Mutating a nanobody against a Tetrahymena antiporter protein

The target, an oxalate/formate antiporter protein from Tetrahymena thermophila (possibly one domain of it): MIQQIKKYNNLEEFKSSSLLSLQVLHIQMRKIGDEGASGLGSALANCINLSNLTLELSYNQIGAIGASGLGSALANCINLSNLTLDLGENQIGDEGASGLGSALANCINLSNLTLDLEQKQFICFGL

The starting nanobody, numbered sequentially along its chain: QVKLEESGGGLVQAGGSLRLSCAASERLSSRTVMAWFRQAPGAEREFVAVIYGGSGFIYYADSVKGRFTISRDNAKVTVYLQMNNLKREDTAVYFCAVGLGRIISISESYYDYWGQGTQVTVSS

Here is the predicted structure of the unmutated complex.
Amino acid sequence: MIQQIKKYNNLEEFKSSSLLSLQVLHIQMRKIGDEGASGLGSALANCINLSNLTLELSYNQIGAIGASGLGSALANCINLSNLTLDLGENQIGDEGASGLGSALANCINLSNLTLDLEQKQFICFGL
Amino acid sequence: QVKLEESGGGLVQAGGSLRLSCAASERLSSRTVMAWFRQAPGAEREFVAVIYGGSGFIYYADSVKGRFTISRDNAKVTVYLQMNNLKREDTAVYFCAVGLGRIISISESYYDYWGQGTQVTVSS
């Protein structure tokens, strides 16, 4: 059977969807901050049948609390085996990265992990 | 060109400890992803641990959680793997790897430079 990828780019639309039915999920968000990341995490914690997750959350002004909260929420996704998490160009800092790593250690069924945690830096045109 | 040299391998009894070191030929930035992989005889190379110094991220394979600790020095020239409570199943050649991209992964395809490996043999 081919699993259908469910895609969301609106947080309220995602929160109102049939979360228990989601198995392969792709989320791309803009400008959600720590508060939005927390709301996203709370909804993801209810996606208990999720096996594959792609979160494209670069440039979202997410800090340490939001990043750690997302990691903790994903530990509730006990069937999660494939995680791609782009938190590049946020404000998570070393504290947030450490918290995220500790939280992801509780994701005991991961067979694939791909993670971008590059912190904000000035943009060098002409690199 | 980054050159990596592992050291610290050897023969140890089950339940014992070893500390592996991986020295880079040049200073590596805090944005460098550094990892350990291992390859048992007749098996494919598998992920052990990863550290991303710029963000403080650390992640371990399930089989080594609580027994192995990855770390790096302040100069970011050397990465270490402290291996405690060793089991026969930990017998392998251990490879240090460095990724110059910003991607942290358990897949070896994301790593650009590799050491030649150091043998760890755990006897009963």
């Amino acid at each position: 059977m081919i699993q259908q990828i469910k895609k969301y780019n609106n947080l309220e639309e995602f929160k109102s969807s049939s979360l228990l039915s989601l198995q392969v999920l792709h989320i791309q968000m803009r400008k959600i901050g720590d508060e939005g990341a927390s709301g996203l995490g709370s909804a993801l914690a209810n996606c208990i049948n999720l096996s594959n997750l792609t979160l494209e959350l670069s440039y979202n002004q997410i800090g340490a609390i939001g990043a750690s909260g997302l990691g903790s929420a994903l530990a509730n996704c006990i069937n999660l085996s494939n995680l791609t998490l782009d938190l590049g160009e946020n404000q998570i800092g070393d504290e947030g990265a450490s918290g995220l790593g500790s939280a992801l250690a509780n994701c005991i069924n991961l067979s694939n992990l791909t993670l971008d945690l590059e912190q904000k830096q000035f943009i060098c045109f002409g690199l | 060109q980054v050159k990596l040299e592992e050291s610290g391998g050897g023969l140890v009894q089950a339940g014992g400890s070893l500390r592996l070191s991986c020295a880079a030929s040049e200073r590596l930035s805090s944005r460098t992803v550094m990892a350990w992989f291992r390859q048992a005889p007749g098996a494919e190379r598998e992920f052990v641990a990863v550290i991303y110094g710029g963000s403080g991220f650390i992640y371990y394979a399930d089989s080594v959680k609580g027994r192995f600790t990855i770390s790096r020095d302040n100069a970011k020239v050397t990465v270490y793997l402290q291996m405690n409570n060793l089991k026969r199943e930990d017998t392998a050649v251990y490879f240090c790897a460095v990724g110059l991209g910003r991607i942290i992964s358990i897949s070896e395809s994301y790593y650009d430079y590799w050491g030649q490996g150091t043998q760890v043999t755990v006897s009963s």

The target's site combines a helical stretch, Asp94 to Ala105, with a strand and adjoining loops running to Glu118. The nanobody's CDR2 loop lies against both helix and strand, while CDR3 pairs with the strand's backbone. Every structure here is computed, and each binding change reflects a model's assessment of the interface rather than a measurement. Mutations are all in the nanobody, made on the best version so far, the working design.

Assume Y59I/I104S is introduced. Is binding predicted to drop?

Prediction: yes, sharply. The binder's Tyr59 normally rests against target Leu104 and Leu113, and its Ile104 against Leu115 and Leu117. The model cannot place the variant reliably. Shrinking both side chains probably leaves these leucines poorly covered.

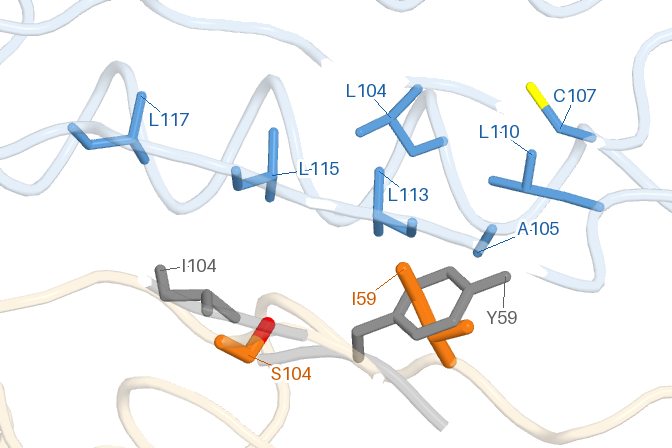
Y59I/I104S near target Leu104, Leu113, Leu115 and Leu117, with old side chains gray, new ones orange and target residues blue. These views use one predicted model apiece and draw its polar contacts as dashes; the text follows the consensus of the predictions, so the two can differ.

Should we expect S55F/G56D to leave binding intact, or change it?

Prediction: change it, for the worse. In CDR2, Ser55 skims the target around Asp94 and Ala97, but Phe55 finds no lasting contact. Asp56, like glycine, only grazes target Ser98. The binder's Tyr59 also loses Leu104, and its Arg102 stops packing against Asp116. Added bulk or charge may unsettle the loop.

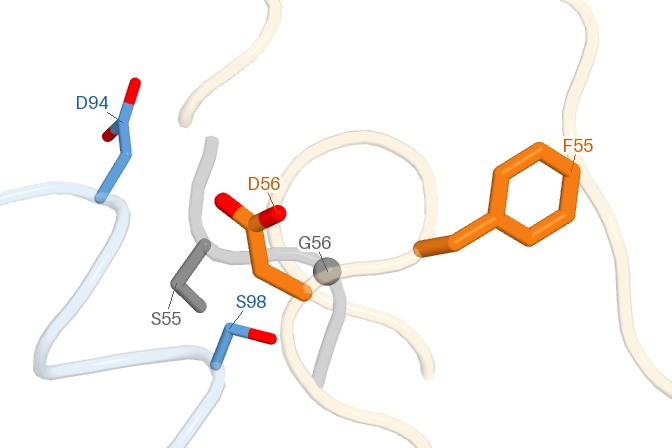
S55F/G56D near target Asp94 and Ser98, with the old binder laid onto the new pose.

Would F57L/Y59K be expected to bind less well than the working design?

Prediction: yes, far less well, with no dependable pose. The binder's Phe57 normally sits among target Ala97, Leu100, Gly101, Leu104, Leu115 and Leu117. Leucine offers less surface, and lysine replaces the Tyr59 ring with a flexible, charged chain. Both seem poor matches for this greasy patch.

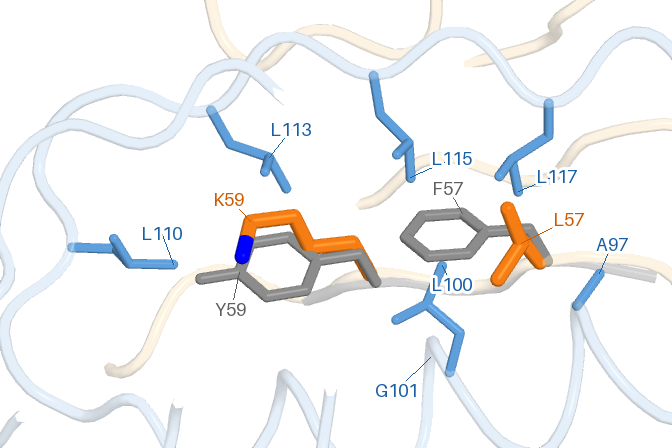
F57L/Y59K laid onto the earlier pose, near target Leu100, Leu113, Leu115 and Leu117.

What's the verdict on S55N/G101S/R102G?

Prediction: favorable, with improved binding. Asn55 settles against target Asp94 and Ala97, which serine only skimmed. In CDR3, Ser101 gains a light touch on Glu118, while Gly102 gives up arginine's salt bridges to Glu89 and Asp116. The binder's Tyr52 loses its hydrogen bond to Glu118 too. Those polar links appear dispensable here, though no single mutation can take the credit. This becomes the working design.

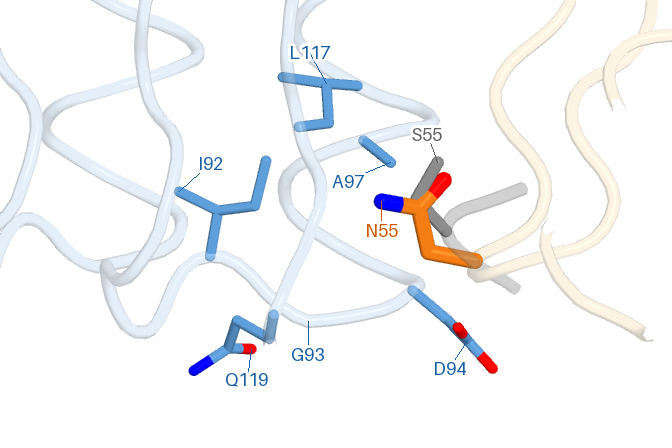
S55N near target Gly93, Asp94, Ala97 and Leu117.

Suppose we make Y52V/F57I. Is binding predicted to fall?

Prediction: yes, steeply, and the binder's placement becomes uncertain. Its Tyr52 only brushes target Leu117 and Glu118 at this stage, whereas Phe57 fills the space between helix and strand. Both replacements are hydrophobic, so the trouble may be lost size and ring shape.

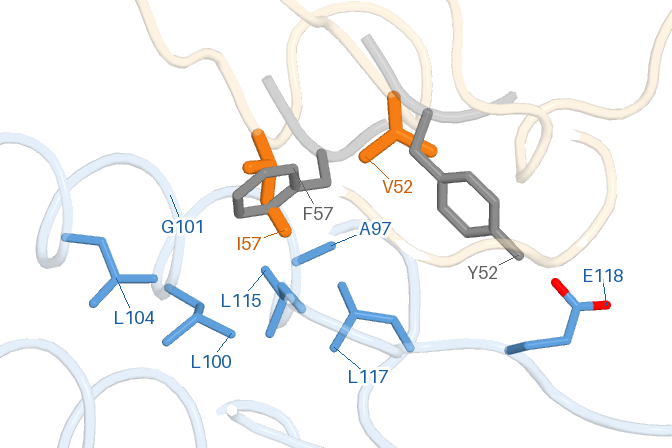
Y52V/F57I near target Leu100, Leu104, Leu115, Leu117 and Glu118.

Should we expect G56P/I58T to preserve binding or alter it?

Prediction: alter it, for the better. Pro56 presses against target Asp94, which glycine hardly reached, while Asn55 gives up that contact. Thr58, like isoleucine, only grazes target Gly101. Proline may stiffen CDR2 in a useful shape, although its effect is not separated from threonine's. Both mutations join the working design.

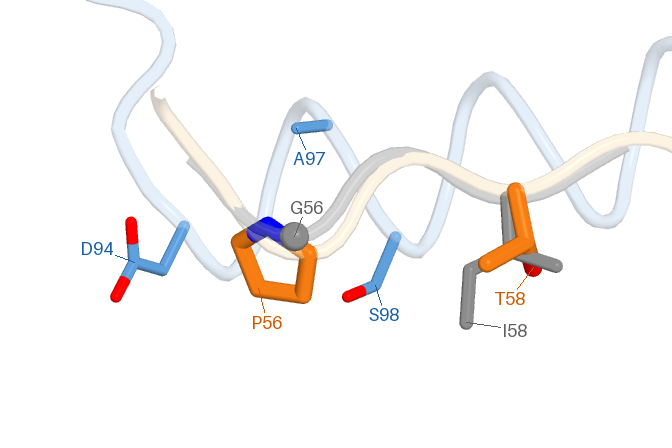
G56P/I58T near target Asp94, Ala97 and Ser98.

Would T32S/G99S/S109G be expected to bind more weakly?

Prediction: no, about as well. Position 32 in CDR1 and positions 99 and 109 in CDR3 make no persistent target contact before or after. The binder's Asp62 picks up target Ile108 without apparent benefit, and the working design stays.

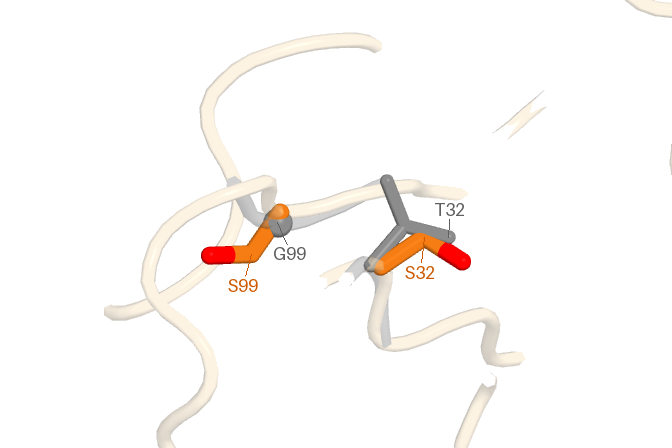
T32S/G99S, with no target residue close enough to draw.

How does S105F/I106D fare?

Prediction: very unfavorably, with much weaker binding and no trustworthy pose. In the working design, Ser105 and the backbone of Ile106 hydrogen-bond to the backbone of target Leu113, and Ile106 lies along Ser111, Asn112 and Leu113. Phenylalanine lacks serine's hydroxyl, and aspartate puts charge in place of a hydrophobic side chain. Either could disrupt the strand pairing.

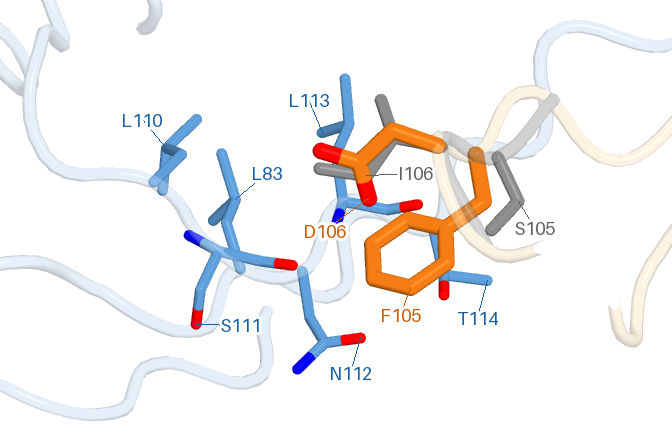
S105F/I106D laid onto the earlier pose, near target Ser111, Asn112, Leu113 and Thr114.

Assume N55D/P56S/I104A goes in. Is binding predicted to drop?

Prediction: yes, a great deal. Asp55 loses asparagine's contact with target Ala97. Ala104 keeps its backbone bond to Leu115 but no longer covers Leu115 and Leu117. The binder's Phe57 also loses Leu100, and its Ile106 loses Ser111. New hydrogen bonds form, from Ser56 to target Asp94 and Ser98 and from Ser105 to target Thr114, but they seem unable to repay the lost packing.

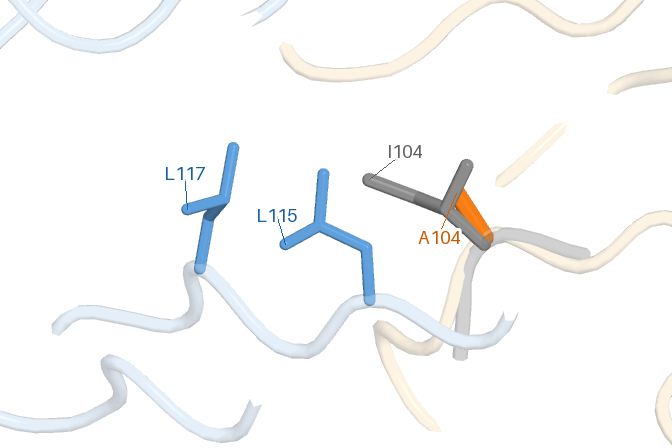
I104A beside target Leu115 and Leu117.

Should we expect T32S/M34L/S109G to change binding?

Prediction: no, binding stays about level. Like the other two positions, CDR1 residue 34 stays clear of the target with either side chain. The binder's Asp62 again meets target Ile108, and the mutations are not kept.

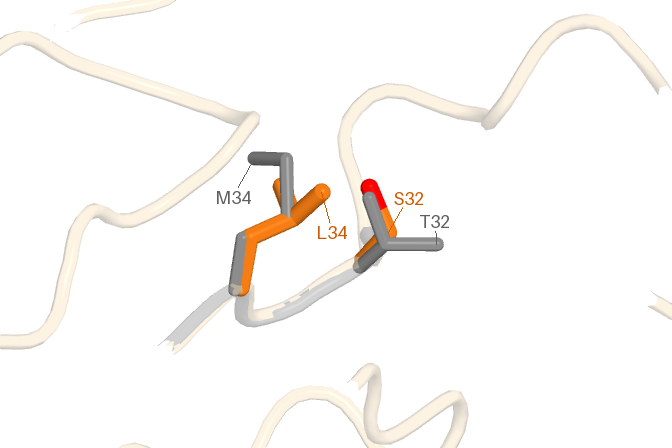
T32S/M34L, with no target residue near enough to show.

Would T32S/M34L/E108P be expected to bind less well?

Prediction: no, about the same. Neither Glu108 nor its proline replacement in CDR3 engages the target, and nor do the CDR1 positions, which likely explains the tolerance. The working design stands.

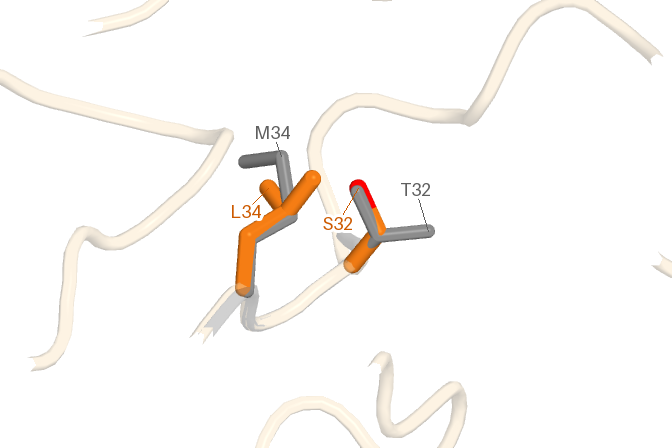
T32S/M34L, with no target residue within drawing range.

What's the verdict on F57S/I106Y/S107A?

Prediction: strongly unfavorable, with no reliable binding geometry. Serine removes the Phe57 ring from the target's leucine cluster, and tyrosine may crowd the place Ile106 holds beside target Ser111 to Leu113. The binder's Ser107 only brushes Asn112, making it a less likely culprit.

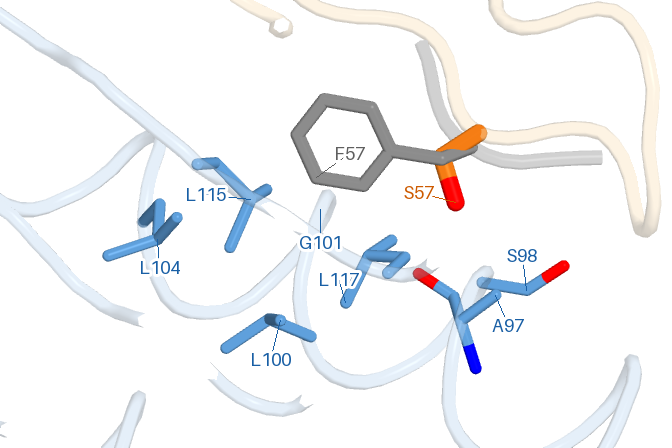
F57S laid onto the earlier pose, near target Ala97, Leu100, Leu104, Leu115 and Leu117.

Suppose we introduce N55S/P56G/S101R. Is binding predicted to fall?

Prediction: yes, substantially, and the pose shifts. Ser55 contacts target Asp94 instead of Ala97, Gly56 loses proline's hold on Asp94, and Arg101 newly leans on Glu118. The binder's Tyr52, Gly102 and Ser105 gain contacts, but its Arg31 loses a salt bridge to Glu118 and its Phe57 leaves Leu100 and Leu104. Those losses probably outweigh the gains.

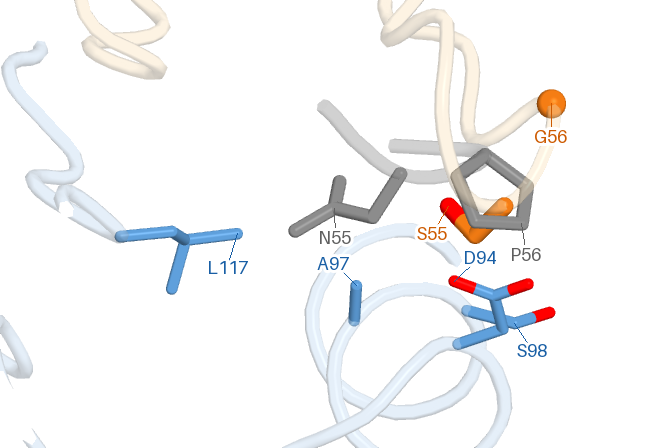
N55S/P56G near target Asp94, Ala97, Ser98 and Leu117.

Should we expect P56G/Y59V/I106L to leave binding intact?

Prediction: no, it worsens greatly, and the model finds no convincing pose. Glycine removes the proline that meets target Asp94, valine shortens Tyr59's reach toward Leu104 and Leu113, and leucine reshapes the side chain beside Ser111 to Leu113. Which matters most is unresolved.

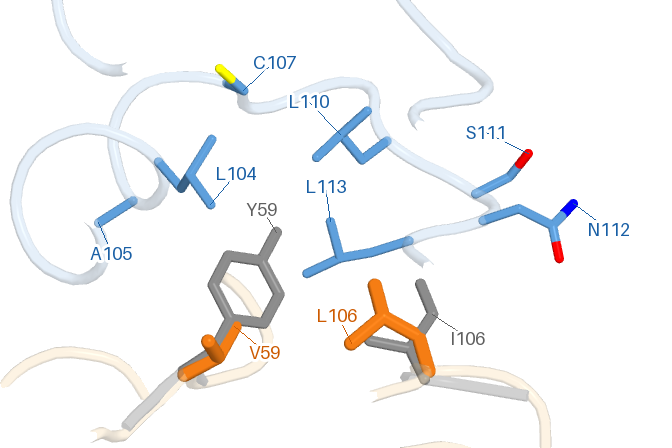
Y59V/I106L laid onto the earlier pose, near target Leu104, Ser111, Asn112 and Leu113.

Would Y52M/T58N/I106V be expected to bind less well than the working design?

Prediction: yes, much less well. Tyr52 now rests on target Leu117, a contact methionine fails to keep. Asn58 grazes target Gly101 just as threonine does. Val106 retains Asn112 and Leu113, backbone bond included, but loses Ser111. These modest losses do not fully explain so large a drop.

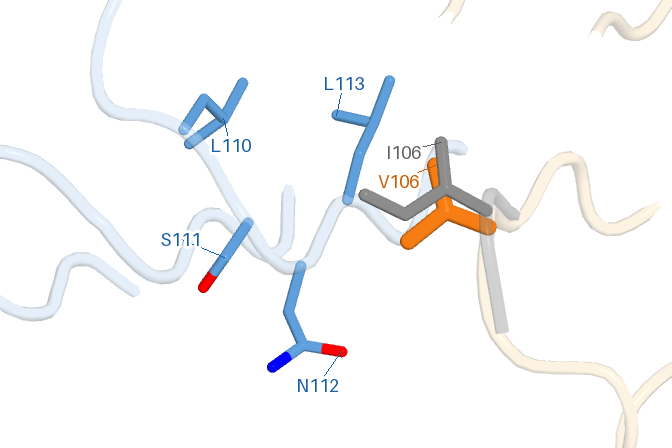
I106V beside target Leu110, Ser111, Asn112 and Leu113.

The best design overall carries S55N/G56P/I58T/G101S/R102G. It has a confidently modelled interface and is predicted to bind far better than the start.

Its sequence: QVKLEESGGGLVQAGGSLRLSCAASERLSSRTVMAWFRQAPGAEREFVAVIYGGNPFTYYADSVKGRFTISRDNAKVTVYLQMNNLKREDTAVYFCAVGLSGIISISESYYDYWGQGTQVTVSS

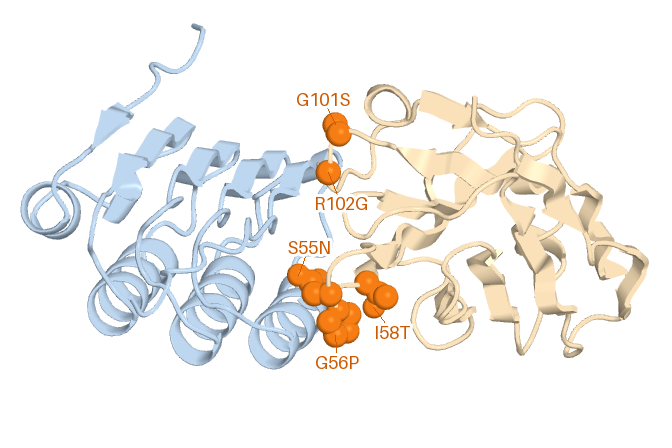
The final complex, with the target pale blue, the binder pale orange and side chains that differ from the start as orange spheres.

The predictions favor a binder that covers the target's leucines and pairs with its strand. That means aromatic rings at binder positions 52, 57 and 59, with Phe57 between helix and strand. In CDR3, it means isoleucines at 104 and 106, backbone-bonded to target Leu115 and Leu113, with a small hydrogen-bonding serine between them. At the edges, the favored design sets Asn55 and Pro56 against target Ala97 and Asp94, and keeps Arg31's salt bridge to Glu118 and Lys65's hydrogen bond to the Ala105 backbone.

Binder positions 32, 34, 99, 108 and 109 tolerate the changes tried. The predictions argue against shrinking or charging the hydrophobic contact residues, or trading their packing for extra hydrogen bonds. Because the mutations come in groups, these preferences are inferred from combinations.